Mutating a minibinder against an anti-anti-sigma factor

The target was the anti-anti-sigma regulatory factor (antagonist of anti-sigma factor) from Oceanospirillales.

Target sequence: MTSGRVQVAFHQRMHIIRLLGDVRLNLCSTLERYLDDILARPDFDNVIVDLSAADGVDSTTLGQIAKISILCRDRFGIVPTISSPNPGITRILLSMGFDQVFHIVDEPFKDEASFQEWVADSLCEDEAREQVIAAHRVLMSLNEKNKNTFKELVDSLESDRSHS

Starting binder sequence: MNKLVRFVKRFKKKLGKIKFLELFSYMDIVRYMKNGRDSAYEVLKDEFGLSDDDINEFFKEID

A model of the two together, with the target as the first chain:
């Protein structure tokens, strides 16, 4: 399938991140950079996560997306928006409790913003493992169902950290 | 519940460390897919090299 891509814009006092194609683990370092970008430009009204061109997701990338909401809540007191017109992706978001931490809308993002493509960096093994662990801890923090679902995975990867 | 961890660990040596983490992250999502597990089947087979038997076993375990 198509590899995932990340495009960003700042438009009309909105931070906008667009995730395209197969949105997977390899994009997580780019999403971490985006958190820094939000912090570097704090004079804004909203953050929009645009999934309208996304074909699929994985759990680690969803955890990274959830970190955007945690940042917005903790540092700026706002709830960001996800545009998710694909009902399959929306079902996944709802199943993981994303409606508790995002405003989820089904309308495609159509504004004419000047998007810049951000190139995904390759990950080394240690970076990838830490991003998987951290992302799943964020998902676990959203509700008890997620905590129970992902606890053994996180415990297993934590154990491997000292042996691998 | 934790069948996923046991299942994915079987492939750690075959896949290498990065691909193994990608498999974990992807298989977490498969349980939330609606009817269309045909796309997941193709990804698991073509991208991760899982056998037909392994994929069918996984689908039984998450149902």

All structures and outcomes were computed, and none was measured by experiment.

Mutant 1. The K12E/S25N/D28M/Y32L variant was predicted to bind far less strongly than the starting design, and could not be placed reliably. In the binder's second helix, S25 had hydrogen-bonded to target S59 and T60, D28 to target S59 and H136, and Y32 had rested against target S95 and M96. K12E also put an acid where lysine had paired with target D160. Any of these could have mattered.

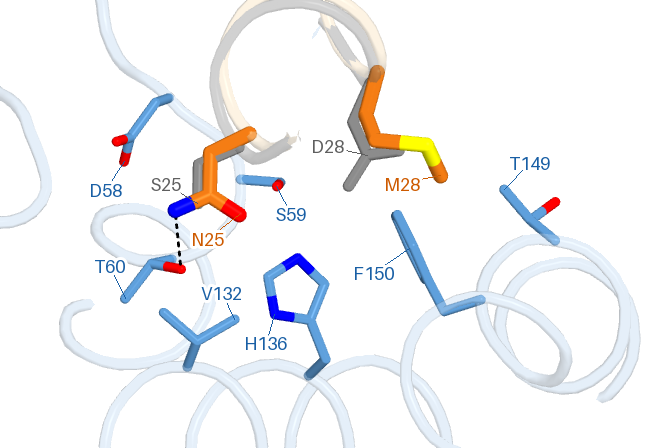
Binder S25N and D28M near target S59, T60 and H136, with old side chains gray, new ones orange and target residues blue. Each close-up shows one of several predicted models, with close polar atoms joined by dashes; the text follows the consensus of the predictions, so the two can differ.

Mutant 2. Introducing K12N, S25R, D28H and I29T was predicted to lower binding sharply. No dependable pose emerged. Arginine may have been too large for the serine's site, and threonine brought a hydroxyl where binder I29 had met target V57, D58, S59 and I92.

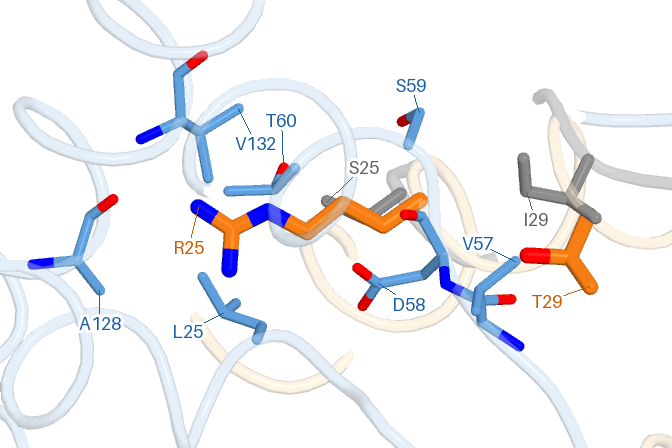
Binder I29T and S25R, overlaid on the earlier pose, near target V57, D58, S59 and T60.

Mutant 3. With V5M, K12H, S25T and R31H, predicted recognition of the target was much poorer. The pose was again uncertain. Binder V5 had contacted target L153, while R31 had only grazed target T149. All three mutants so far had replaced both K12 and S25, so their effects could not be separated.

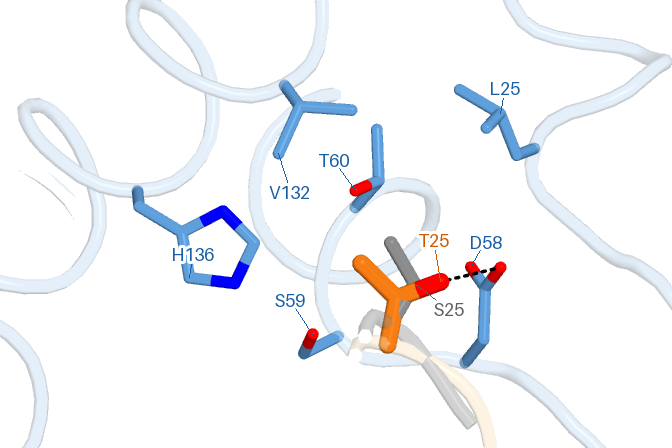
Binder S25T near target D58, S59 and T60.

Mutant 4. In silico, the V5S/K12N/D28W/Y32F variant's affinity declined relative to the running best, still the starting design. Binder S5 and N12 lost their hold on target L153 and D160. W28 lay against target T149 and F150 without the aspartate's hydrogen bonds, and F32 kept target S95 but lost M96.

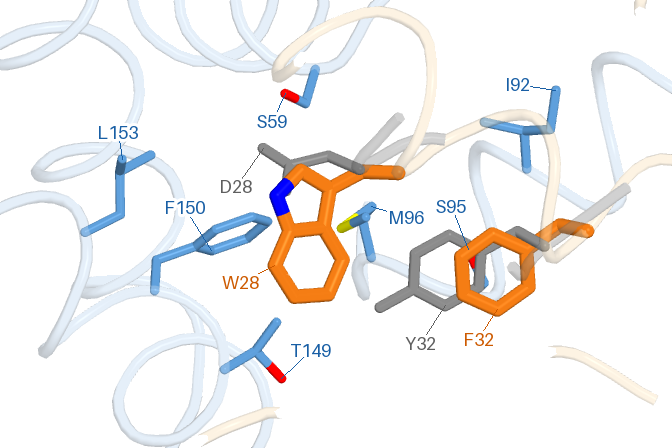
Binder D28W and Y32F near target S95, M96, T149 and F150.

Mutant 5. The Y26W/I29D/K34Y variant was expected to bind far more weakly, and its placement was unreliable. Binder Y26 had leaned on target R24, and K34 on target R91. I29D was a plausible culprit, since it put a charge beside hydrophobic target V57 and I92 and acidic D58.

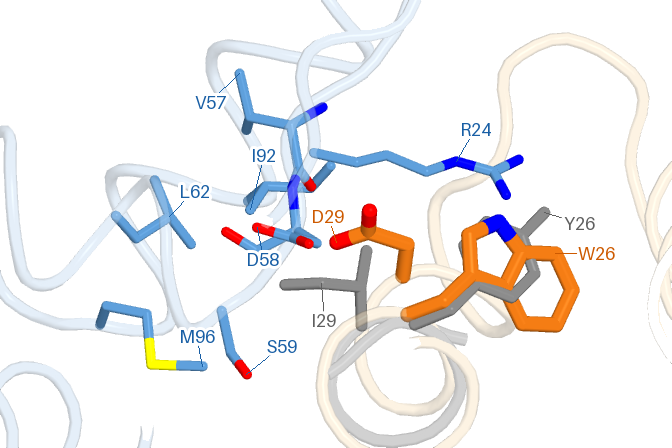
Binder I29D and Y26W near target R24, V57, D58 and I92.

Mutant 6. Introducing K17E and D28Q raised predicted binding, giving a new running best. Binder position 17 switched its salt bridge from target E125 to R129 while still touching E125. Q28 gave up hydrogen bonds to target S59 and H136 but added L153 to its contacts with S59 and F150. A longer, neutral side chain may have suited this partly hydrophobic patch.

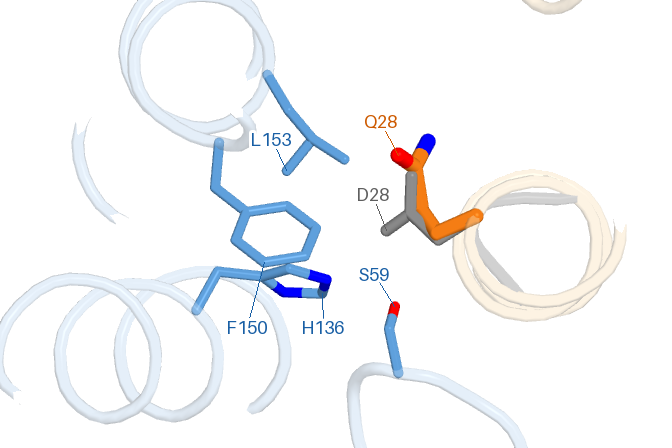
Binder D28Q near target S59, H136, F150 and L153.

Mutant 7. In the E17Q/Y26F/E47H variant, modelled recognition was poorer. Binder Q17 lost the salt bridge to target R129. Target R24 lost both its contact with binder Y26 and its salt bridge with E47, in the third helix. Removing the acid near target D22 apparently did not compensate.

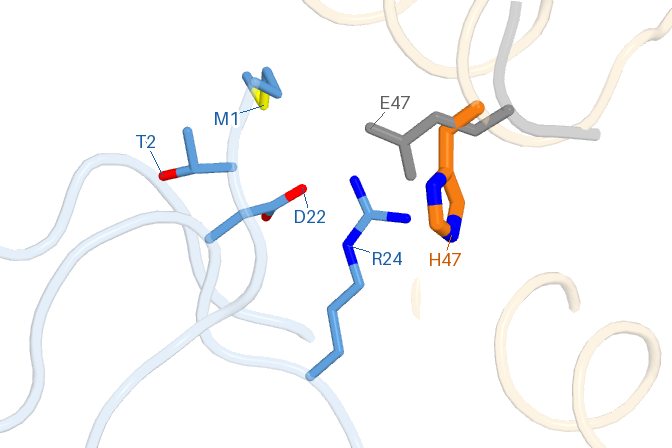
Binder E47H near target D22 and R24.

Mutant 8. In silico, K9Y, I29V and D38E improved affinity over the running best, and were carried forward. In the binder's first helix, K9 had hydrogen-bonded to target S156 and paired with D160. Y9 lay against both, hydrogen-bonding to D160 and the S156 backbone. V29 kept the isoleucine's partners, E38 made no lasting contact, and binder F20 gained target L157. The tyrosine ring's added surface may have helped.

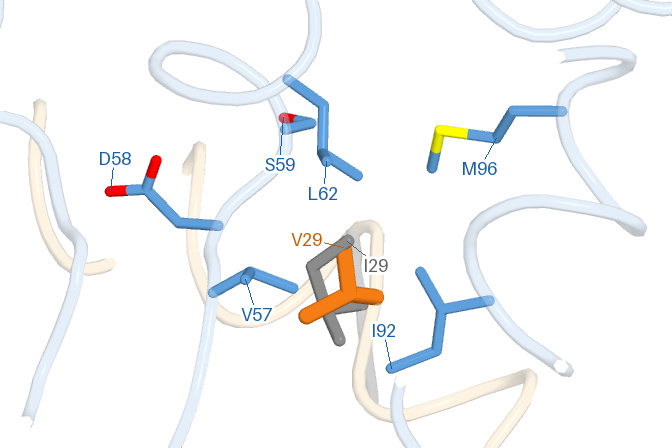
Binder I29V near target V57, D58, S59 and I92.

Mutant 9. The E17K/Y32P/K34L variant was predicted to bind less strongly. Binder K17 returned to pairing with target E125 instead of R129, and L34 only brushed target R91. P32 exchanged target M96 for I92, and proline may also have strained the helix.

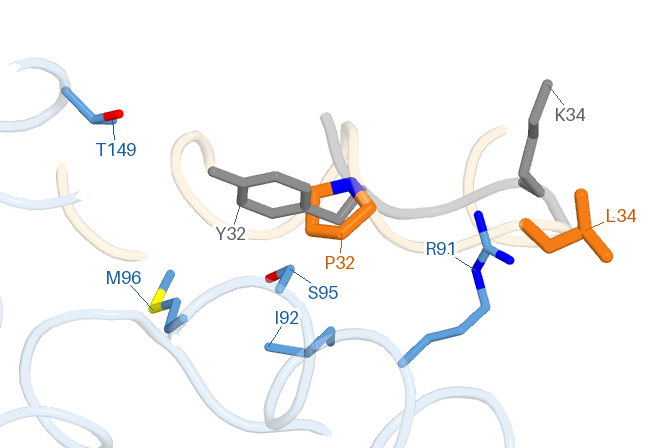
Binder Y32P and K34L near target R91, I92, S95 and M96.

Mutant 10. Introducing Y9K, E17K and R31K was expected to lower binding. Binder K9 retained only a hydrogen bond to target S156, K17 formed no salt bridge, and K31, like the arginine, hardly reached target T149. Undoing two accepted mutations suggested that at least one had been useful.

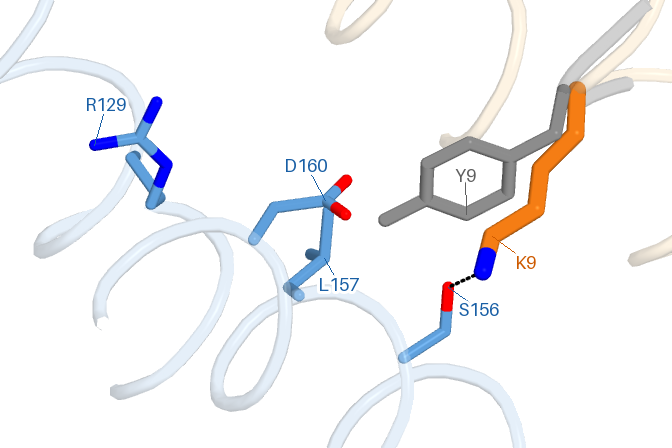
Binder Y9K near target S156 and D160.

Mutant 11. With M1H, K12L, E22M and F24Y, predicted recognition was far poorer. The binder adopted a different pose, with M22 against target V79, Q100 and H103, whereas E22 had touched target L25. Binder positions 1, 12 and 24 lost their respective contacts with target E152, D160 and the L153/L157 pair. The relocation obscured each mutation's role.

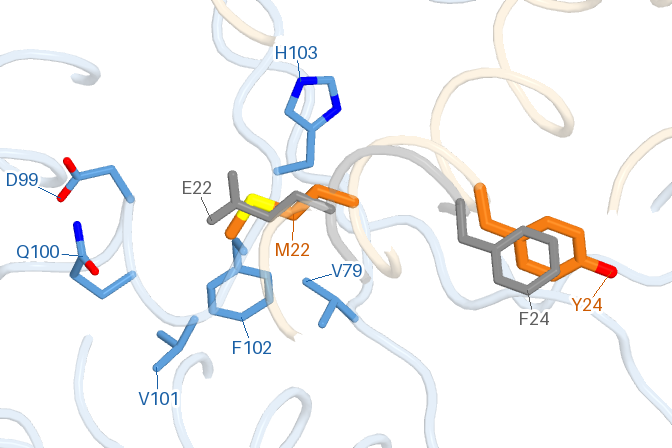
Binder E22M and F24Y, with the old binder overlaid on the new pose, near target V79, Q100 and H103.

Mutant 12. The N2S/I18L/G36E/S39Q variant's computed affinity improved, and it became the running best. Two previously unengaged binder positions reached the target: E36, in a loop, formed a salt bridge with R91, and Q39 hydrogen-bonded to the D55 backbone. These additions plausibly explained the gain, since binder S2 merely kept a backbone hydrogen bond to target E152 and L18 stayed against target E125.

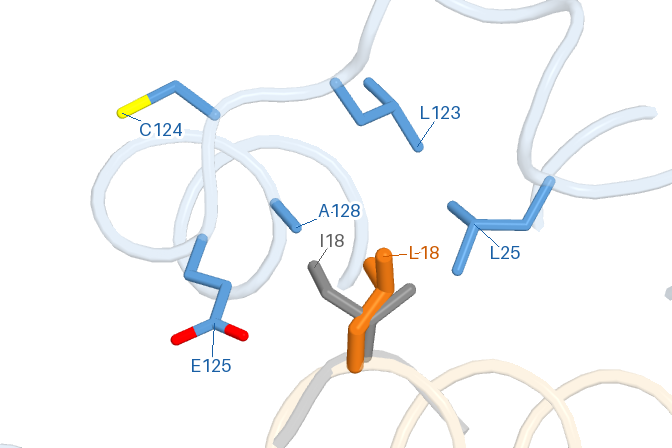
Binder I18L near target L123, E125 and A128.

Mutant 13. The V5E/L21I/S25Q/E47D variant was predicted to bind much less strongly. The pose shifted, although binder Q25 still hydrogen-bonded to target S59 and T60. E5 put like charges together at target E152, I21 lost target A128 and R129, and the shorter D47 no longer reached target R24.

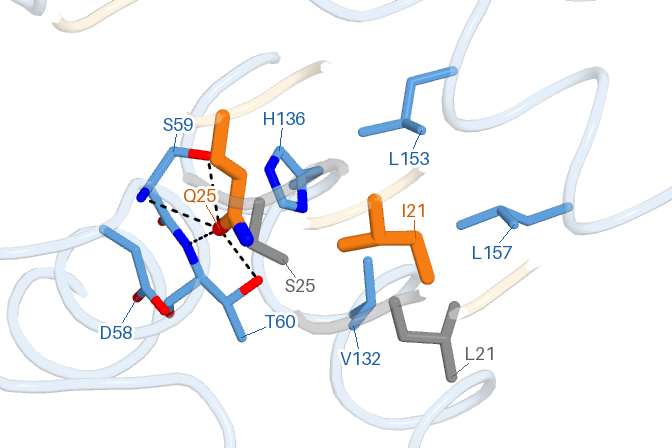
Binder S25Q and L21I near target S59, T60, V132 and L157.

Mutant 14. Introducing Y9M and S25T lowered predicted binding. Binder M9 touched target S156 but lost the tyrosine's hydrogen bond to its backbone. T25 kept the serine's contacts and added more with target S59 and T60. The contacts thus pointed toward the loss of tyrosine, though a cost from threonine's branching could not be excluded.

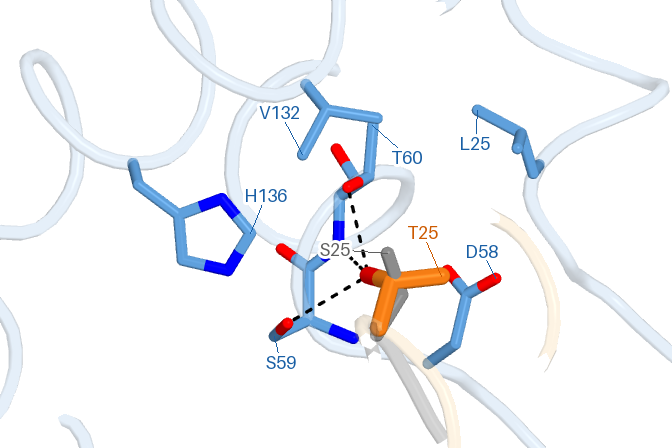
Binder S25T near target D58, S59 and T60.

Mutant 15. In the R31K/E36D variant, predicted recognition was essentially intact, and the running best was retained. Binder position 31 remained marginal to target T149. The shorter D36 lost the salt bridge to target R91, while binder S2 gained a hydrogen bond to target E152. Either that compensated or the bridge had contributed little.

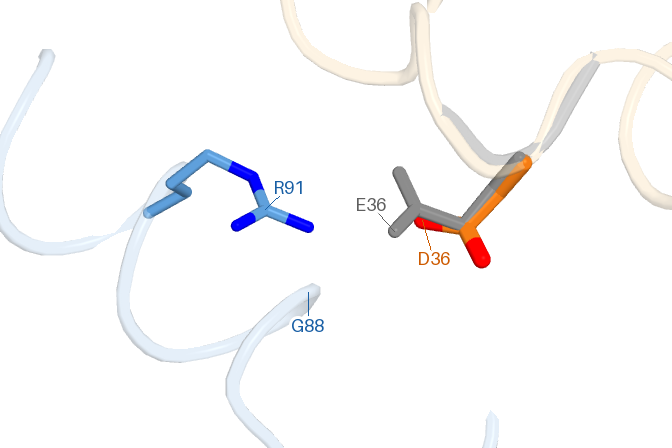
Binder E36D near target G88 and R91.

Mutant 16. In silico, the F24A/Y41F/K60D variant's affinity improved over the running best, and it was kept. Binder F24 had sat against target L153 and L157, whereas A24 scarcely met L153. Positions 41 and 60 had no stable target contact before or after. The contacts did not explain the gain.

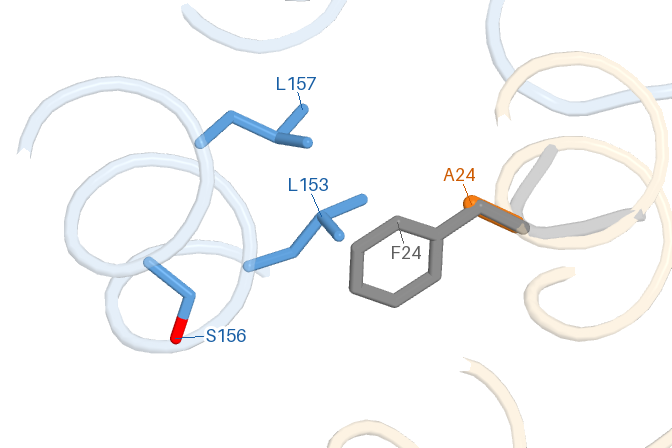
Binder F24A near target L153 and L157.

Mutant 16 was the best design overall, with a confidently modelled interface and far better predicted binding than the start. It carried the mutations of mutants 6, 8, 12 and 16.

Final binder sequence: MSKLVRFVYRFKKKLGELKFLELASYMQVVRYMKNEREQAFEVLKDEFGLSDDDINEFFDEID

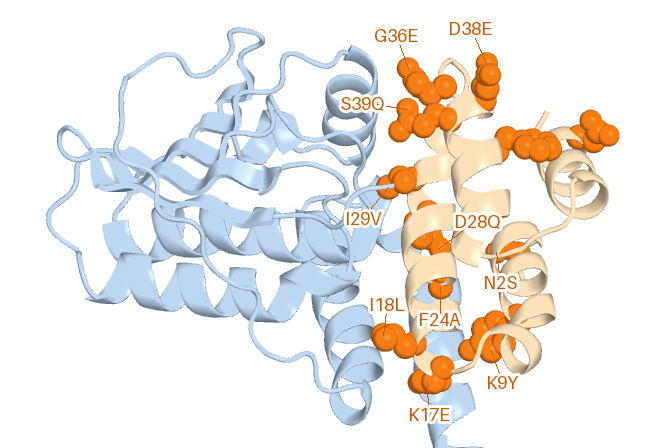
The final complex, with the target pale blue, the binder pale orange and the side chains that differ from the start as orange spheres.

The predictions favored an interface built on the binder's second helix, although no mutation was tested alone. At its center, they favored a small serine at 25 against target D58 to T60, neutral glutamine at 28 beside target F150 and L153, and valine or isoleucine at 29 against target V57 and I92. Binder L21 covered target A128, R129 and V132, and Y32 covered target S95 and M96. Position 24 did not need a ring.

Around this center, the favored designs placed binder V5 against target L153, Y9 against target S156, and Q39 at the target D55 backbone. Binder K12, E17 and E47 paired with target D160, R129 and R24, respectively. The pairing of binder E36 with target R91 appeared dispensable.

The predictions disfavored variants with a larger residue at binder position 25, a polar one at 29, an acid at 5 or proline at 32, and those that gave up Y9, K12, E17 or E47.